The target is a DUF7793 domain-containing protein from Flavobacteriaceae.

Target sequence: MDYDYENKYAGYKLRDRILYITFKKSLNITYDVARKLVQDRLRFQSFSNFDVICDISDVKSIQSEARTYLSTYGSNLLANVALVSTNATVYTMALFYIRINNPKAPTRLFKSINEAIDYIKSIKKL

Starting nanobody (VHH) sequence, numbered sequentially along the chain: QWQLVESGGGLVQAGGSLRLSCTASGFTFSIEIMGWYRQTAGNEREWVALINSGRIKIYADSVKGRFTISRDNAKNTVYLQMNSLKPEDTAVYYCTADRRTGGYGGYDEYWGQGTPVTVSS

This is the structural model for those sequences.
Amino acid sequence: MDYDYENKYAGYKLRDRILYITFKKSLNITYDVARKLVQDRLRFQSFSNFDVICDISDVKSIQSEARTYLSTYGSNLLANVALVSTNATVYTMALFYIRINNPKAPTRLFKSINEAIDYIKSIKKL
Amino acid sequence: QWQLVESGGGLVQAGGSLRLSCTASGFTFSIEIMGWYRQTAGNEREWVALINSGRIKIYADSVKGRFTISRDNAKNTVYLQMNSLKPEDTAVYYCTADRRTGGYGGYDEYWGQGTPVTVSS
């Protein structure tokens, strides 16, 4: 238990000016789930803009309406987004999301948390 | 030099079927995603179906249950079986392929020249 905030669907942690989000096991992301995830994120961020590392490894499914929401309004106050999946099926679903929905915040996909951290550190040094 | 070559388009009556194919050649790297987009006059291209090298697939809602995407990795060929065709499926169908560009999750997109499909009522 190392989250700063937790709801039914995800844990949120702010560390070294990076927002970490970890989705809970077997999550089906409907439109209503996506809205709750974003509402709680915005509250947690206190209207500050952050780079985000989001571990999506345990997501089971995502509705098309949820993808549209997350890629548009759900990207508010995100500077750079690093999605992480150790699950090959979820990784592919994330590739499809990026290709199909072209999220408003710059979004990259990684197979490990360490790769995502290295990426975010590389862009912060500029 | 790389090529994406589509075939199988044409004229068909509503309720009919077509099978599109697209062969990737001359690529010096592995292709992660292949798939199909379509475009009607005056509109942006819209996605139809995507498939990865491991046969995981996704379809646009408008074609689910009617279209089937498949892939032959040995031939670098992607197929779109289009059944129960409707006049609204009339479009130019474009093959696409994606190259993964390193560990930061970037991708290069490659496009074919398109193959026209006309579905008459």

All structures and binding outcomes described here are computed predictions, not measurements.

The first mutant changes aspartate 98 to proline in the binder's CDR3, and is predicted to weaken binding greatly. Asp98 lies against the target's Arg99 and forms a salt bridge with it, whereas the proline mutant cannot be placed reliably on the target. Proline removes the negative charge and also restricts the backbone, and either could account for the loss. The starting design remains the best design so far.

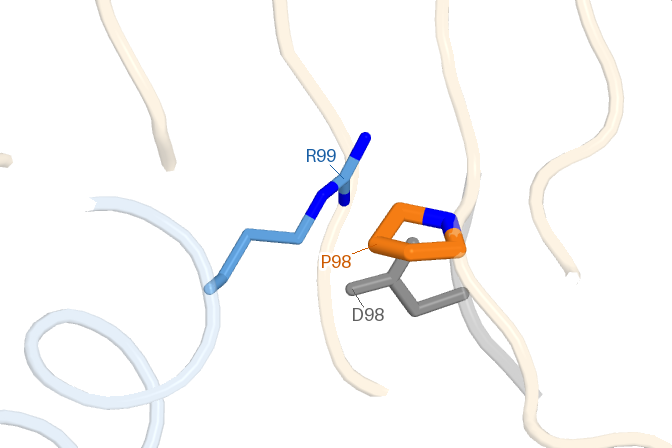
Aspartate 98 to proline, laid onto the earlier design's pose near target Arg99, with the old side chain in gray, the new one in orange and the target residue in blue. Dashes in these pictures mark polar contacts in a single prediction; a bond that most other predictions lack is treated as absent in the text.

Changing glutamate 32 to glycine in CDR1 leaves predicted binding essentially unchanged. Glu32 only grazes the target's Leu95, and glycine makes no lasting contact. The binder's Tyr37 also loses its hydrogen bond to target Arg99, at no evident cost. The glutamate side chain seems to contribute little, and the substitution is not carried forward.

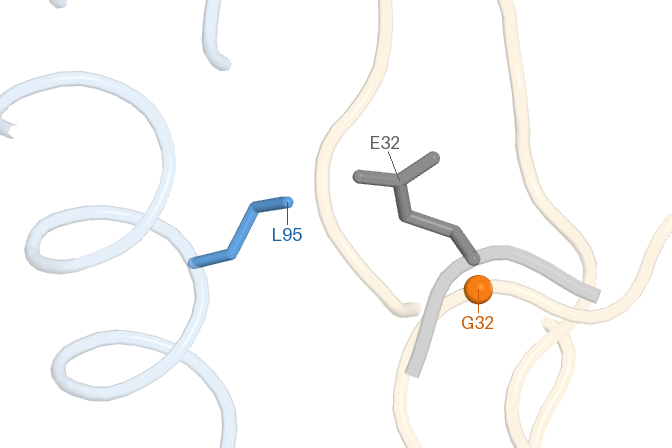
Glutamate 32 to glycine, shown with target Leu95.

In CDR3, tyrosine 104 to leucine is predicted to be harmful. The tyrosine rests against the target's Phe110 and Tyr119, and with leucine the model finds no dependable binding arrangement. Leucine may be unable to reproduce the ring's packing while having no polar group to offer in its place. Tyr104 stays.

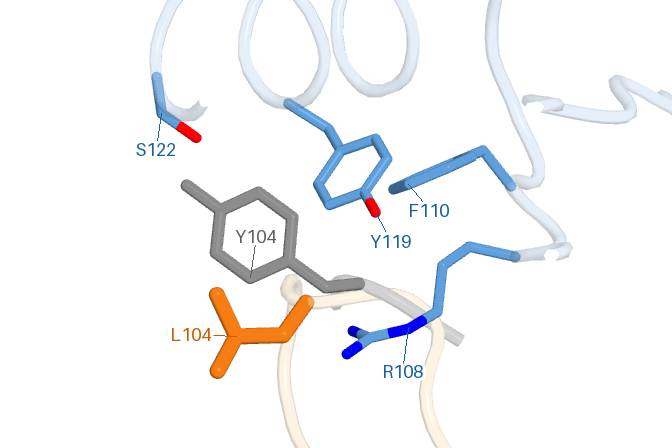
Tyrosine 104 to leucine, with target Arg108, Phe110, Tyr119 and Ser122.

One position earlier in the loop, glycine 103 to arginine is predicted to strengthen binding. Both residues make only marginal contact with the target's Phe110, so the contacts do not explain the gain. The mutant carrying Arg103 becomes the best design so far.

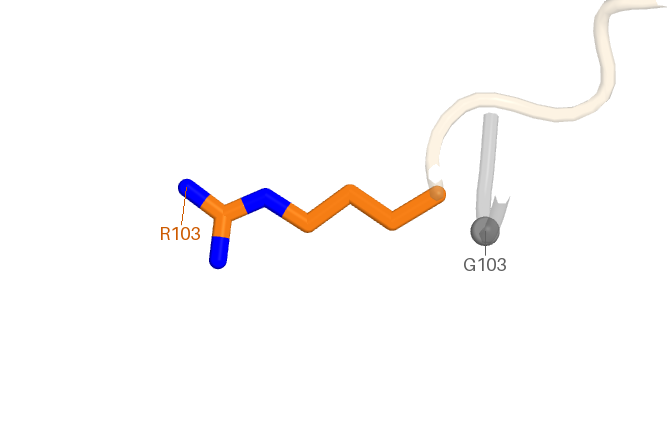
Glycine 103 to arginine, with no target residue near enough to be drawn.

Reversing that charge, arginine 103 to glutamate, has a negative predicted effect. The faint contact of Arg103 with target Phe110 disappears, although the binder's Tyr104 gains packing on that ring. Taken with the glycine comparison, this may reflect a preference for positive charge here, but no direct contact in this pair establishes it. Arg103 is retained.

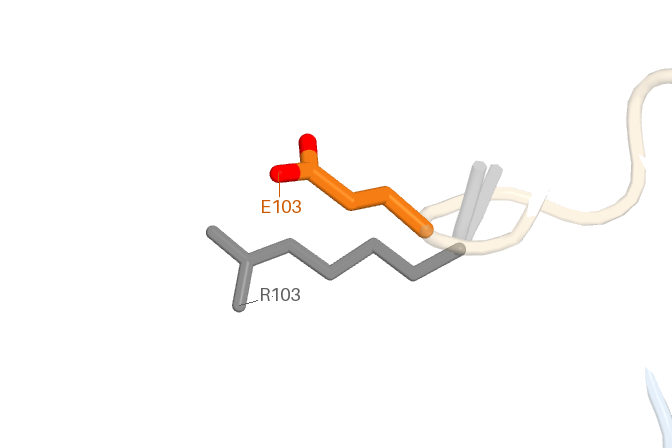
Arginine 103 to glutamate, with no target residue within drawing distance.

With glycine 105 to glutamate, also in CDR3, predicted binding is reduced. Gly105 brushes the target's Arg108 and Leu109, while glutamate finds no stable partner. The binder shifts on the target, and its Thr96 and Tyr107 both stop packing against target Arg99. The loop may need the small size or flexibility of glycine to sit properly, and Gly105 is kept.

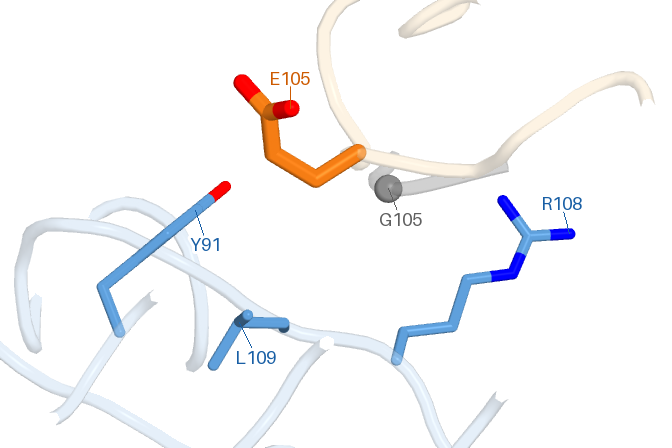
Glycine 105 to glutamate, beside target Tyr91, Arg108 and Leu109.

The CDR2 substitution isoleucine 56 to glutamine is predicted to impair binding severely. In the best design so far, Ile56 covers the target's Thr89, Thr92 and Phe96, and the mutant has no trustworthy bound pose. Threonine methyl groups and a phenyl ring make a largely nonpolar helical surface, which probably suits a branched hydrocarbon much better than a flexible amide. Ile56 stays.

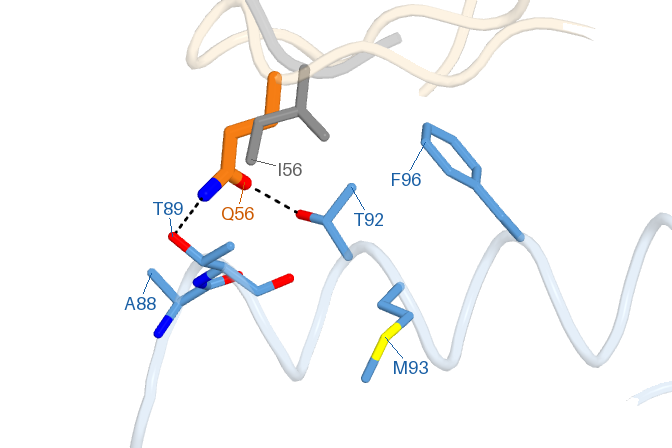
Isoleucine 56 to glutamine, with target Ala88, Thr89, Thr92, Met93 and Phe96.

Near the end of CDR3, glutamate 109 to arginine is predicted to be helpful. Glu109 packs against the target's Arg99 and forms a salt bridge with it. Arg109 instead hydrogen-bonds to that residue's backbone, despite bringing two positive charges close together. The binder also gains packing of Tyr104 on target Phe110 and of Tyr107 on target Leu95. It gives up packing of Leu50 on target Arg99 and of Ile56 on target Thr89, along with the hydrogen bond from Thr96 to target Arg99.

The backbone bond and new aromatic contacts appear to outweigh these losses, perhaps because the binder's Asp98 already supplies a countercharge. Arg109 joins Arg103 in the best design so far.

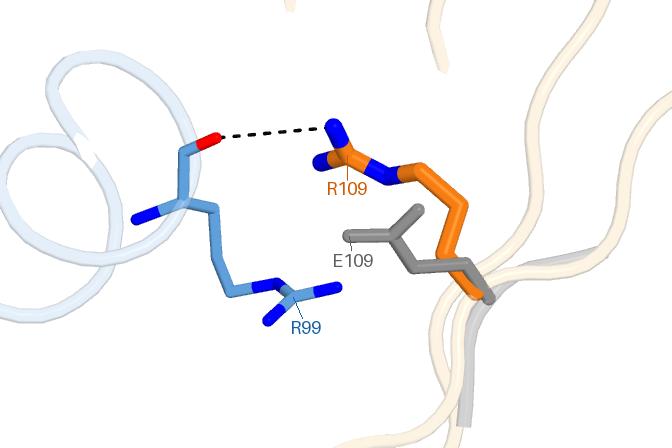
Glutamate 109 to arginine, next to target Arg99.

On this background, tyrosine 104 to threonine is predicted to be harmless, with no clear gain. The tyrosine's packing against target Phe110, Tyr119 and Ser122 gives way to hydrogen bonds from the threonine's backbone and side chain to target Arg108. Elsewhere, binder Asp98 gains packing on target Arg99, binder Arg103 forms a salt bridge with target Glu115, and binder Arg100 approaches the like charge of target Lys111. The new polar contacts seem to compensate for the missing ring. The best design so far keeps Tyr104.

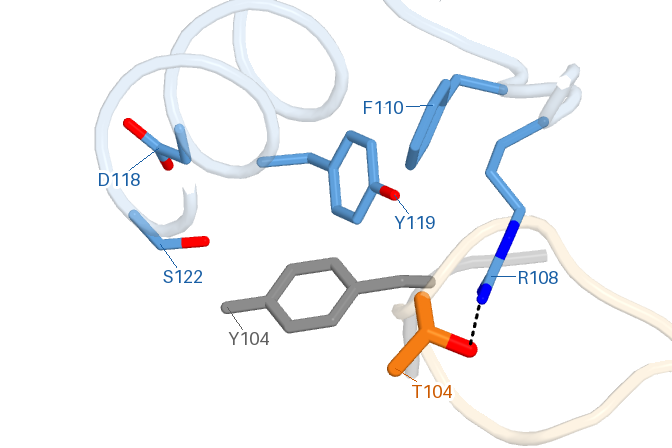
Tyrosine 104 to threonine, with target Arg108, Phe110, Asp118, Tyr119 and Ser122.

In CDR1, isoleucine 33 to serine has a strongly negative predicted effect. Ile33 sits against the target's Leu95 and Phe96, and with serine no convincing complex emerges. A short polar side chain probably leaves these two hydrophobic residues poorly covered. The substitution is dropped.

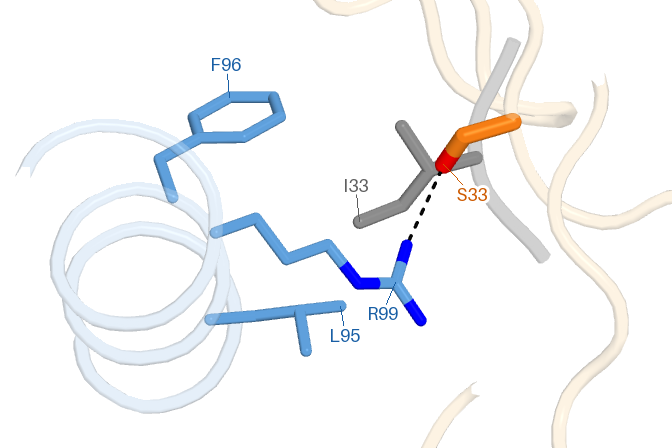
Isoleucine 33 to serine, near target Leu95, Phe96 and Arg99.

At the same position, isoleucine 33 to tryptophan is also predicted to weaken binding greatly. Again, no reliable pose replaces the packing on target Leu95 and Phe96. Tryptophan is hydrophobic but much bulkier, so the two mutants together suggest that this site needs both nonpolar character and a size close to that of isoleucine. Ile33 is retained.

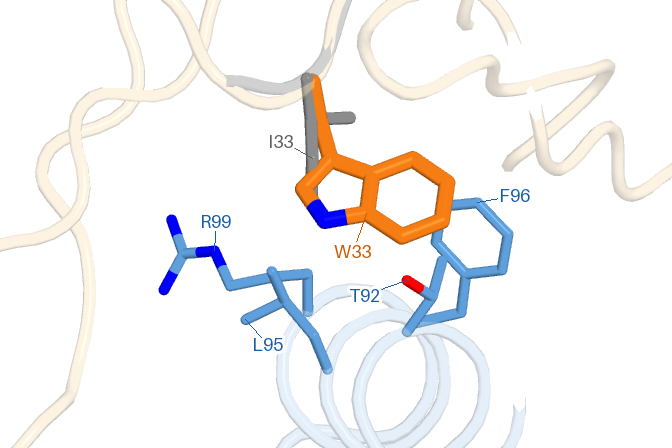
Isoleucine 33 to tryptophan, laid onto the earlier design's pose, with target Thr92, Leu95, Phe96 and Arg99.

Changing isoleucine 58 to arginine in CDR2 is predicted to be very harmful. Arginine still lies against the same target residues, Phe96 and Ile100, and the only contact lost is the packing of binder Asn52 on target Thr92. That modest change does not account for so large an effect. One plausible cost is placing a charged group, which is better solvated by water, on a hydrophobic patch. Ile58 stays.

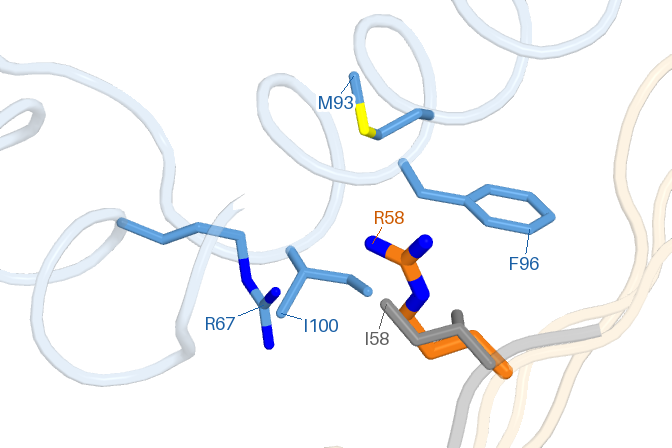
Isoleucine 58 to arginine, with target Arg67, Met93, Phe96 and Ile100.

Another CDR2 mutant, asparagine 52 to valine, is predicted to impair binding. Asn52 hydrogen-bonds to the target's Thr92 and packs against both Thr92 and Phe96. Valine contacts target Leu95 instead, and the binder's Ile33 loses its contact with target Phe96. A nonpolar side chain that branches close to the backbone may disturb the packing of its neighbors. Valine is not carried forward.

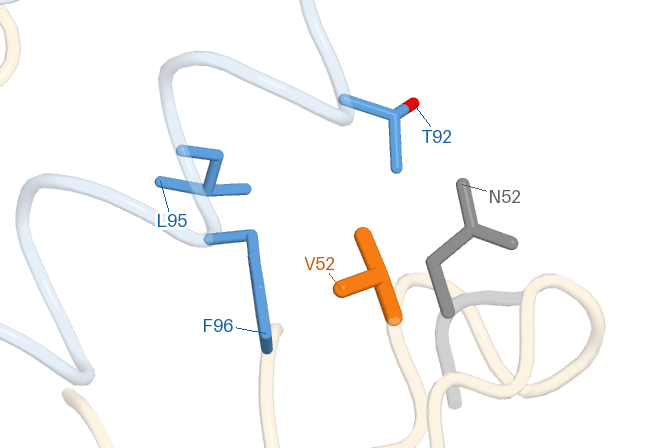
Asparagine 52 to valine, beside target Thr92, Leu95 and Phe96.

For tyrosine 107 to leucine in CDR3, the predicted effect is negative. The tyrosine spans the target's Leu95 and Arg99, whereas leucine reaches only Leu95. The binder's Asp98 and Arg109 gain packing on target Arg99, but this apparently does not make up the difference. A broad aromatic ring is probably better shaped to cover both residues, which lie one helical turn apart. Tyr107 is kept.

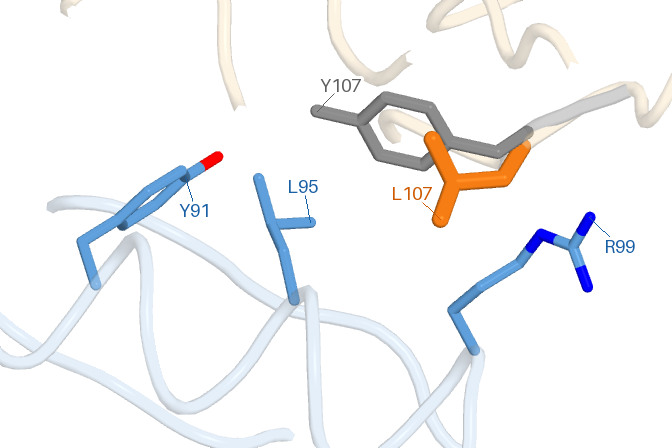
Tyrosine 107 to leucine, with target Tyr91, Leu95 and Arg99.

With asparagine 52 to serine, back in CDR2, predicted binding is improved. Serine only skims target Thr92 and Phe96 and lacks the asparagine's hydrogen bond, but the binder's Ile56 regains its packing on target Thr89. That hydrogen bond therefore looks dispensable, and a small polar residue may leave the surrounding hydrophobic side chains more room to settle. The best design so far now carries Ser52, Arg103 and Arg109.

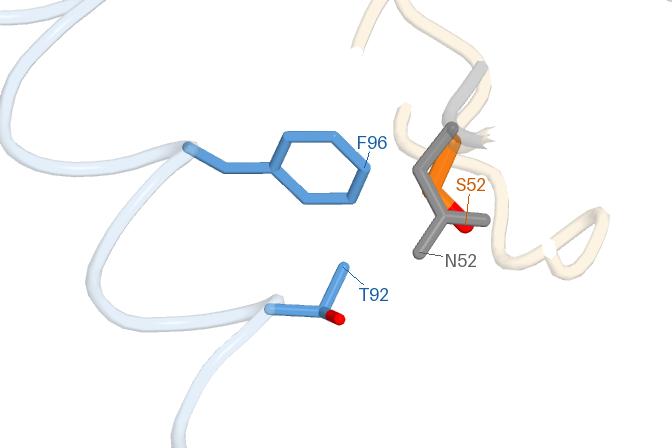
Asparagine 52 to serine, near target Thr92 and Phe96.

Nearby in CDR2, leucine 50 to tyrosine leaves predicted binding about the same. Both side chains rest on the target's Phe96 and Ile100, and tyrosine also reaches Arg99. Binder Ser52 gains packing on target Phe96, while binder Tyr37 loses its hydrogen bond to the backbone of target Arg99. The gains and the loss may roughly cancel, and Leu50 is retained.

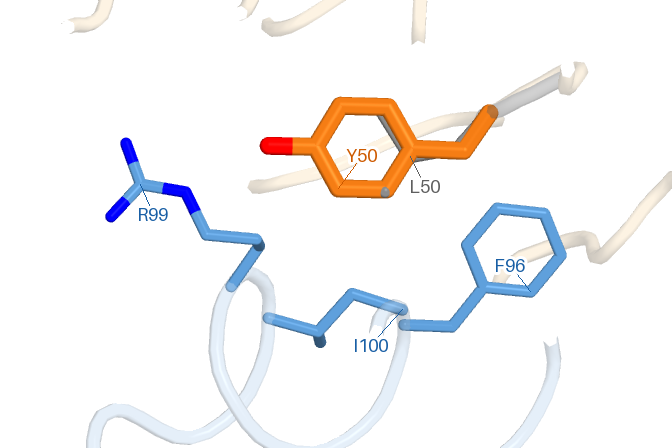
Leucine 50 to tyrosine, with target Phe96, Arg99 and Ile100.

In the same loop, lysine 57 to tyrosine is predicted to be harmless but of no clear benefit. Either residue makes only glancing contact with the target's Phe96, which suggests that this side chain contributes little, unlike the isoleucines on either side. Lys57 stays.

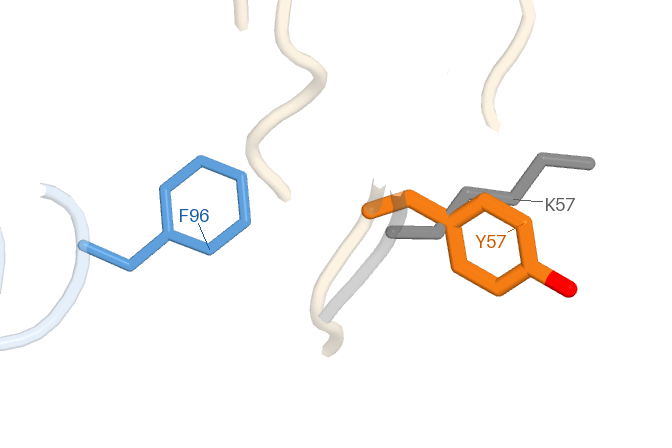
Lysine 57 to tyrosine, shown with target Phe96.

Changing glycine 106 to leucine in CDR3 has a neutral predicted effect. Leucine packs against the target's Arg108, which glycine hardly reaches, and binder Tyr107 gains a hydrogen bond to target Tyr91. The contacts do not explain why these additions bring no benefit, and the substitution is not carried forward.

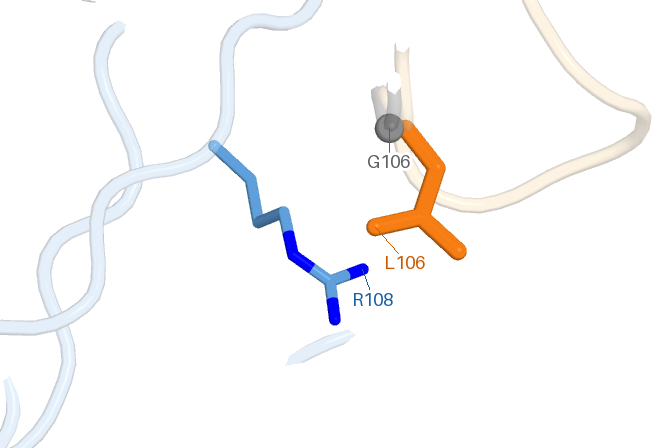
Glycine 106 to leucine, next to target Arg108.

The best design overall combines asparagine 52 to serine, glycine 103 to arginine and glutamate 109 to arginine. Its predicted binding is far better than that of the starting design, and its interface is modelled with confidence.

Final sequence: QWQLVESGGGLVQAGGSLRLSCTASGFTFSIEIMGWYRQTAGNEREWVALISSGRIKIYADSVKGRFTISRDNAKNTVYLQMNSLKPEDTAVYYCTADRRTGRYGGYDRYWGQGTPVTVSS

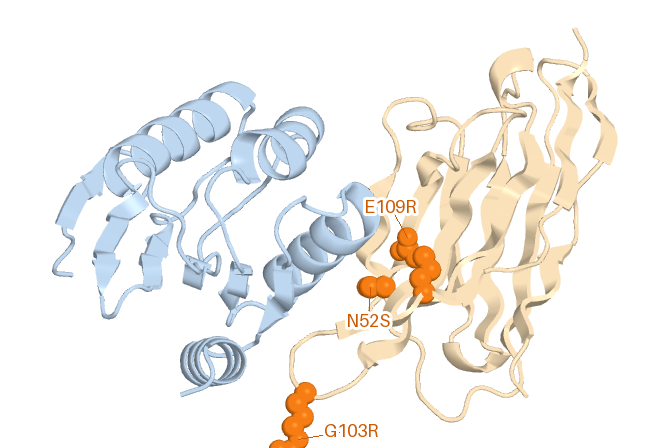
The whole final complex, with the target in pale blue, the binder in pale orange and the side chains that differ from the start as orange spheres.

The predictions favor a binder that covers the target's helical face at Thr89, Thr92, Leu95, Phe96 and Ile100 with hydrophobic side chains. Binder Ile33, Ile56 and Ile58 appear to carry this patch, supported by Trp47 and by leucine or tyrosine at position 50, with a small serine preferred at 52. Around target Arg99, they favor the salt bridge from Asp98, the aromatic ring of Tyr107 and an arginine at 109 that bonds to the target backbone. Elsewhere in CDR3, arginine fares best of the residues tried at 103, and position 104 accepts either a packing tyrosine or a hydrogen-bonding threonine. Binder positions 32, 57 and 106 tolerate the substitutions tried.

The predictions argue most strongly against polar or charged residues in place of the three isoleucines, a bulky ring at 33 and proline at 98. They also disfavor valine at 52, leucine in place of Tyr104 or Tyr107, and glutamate at 103 or 105.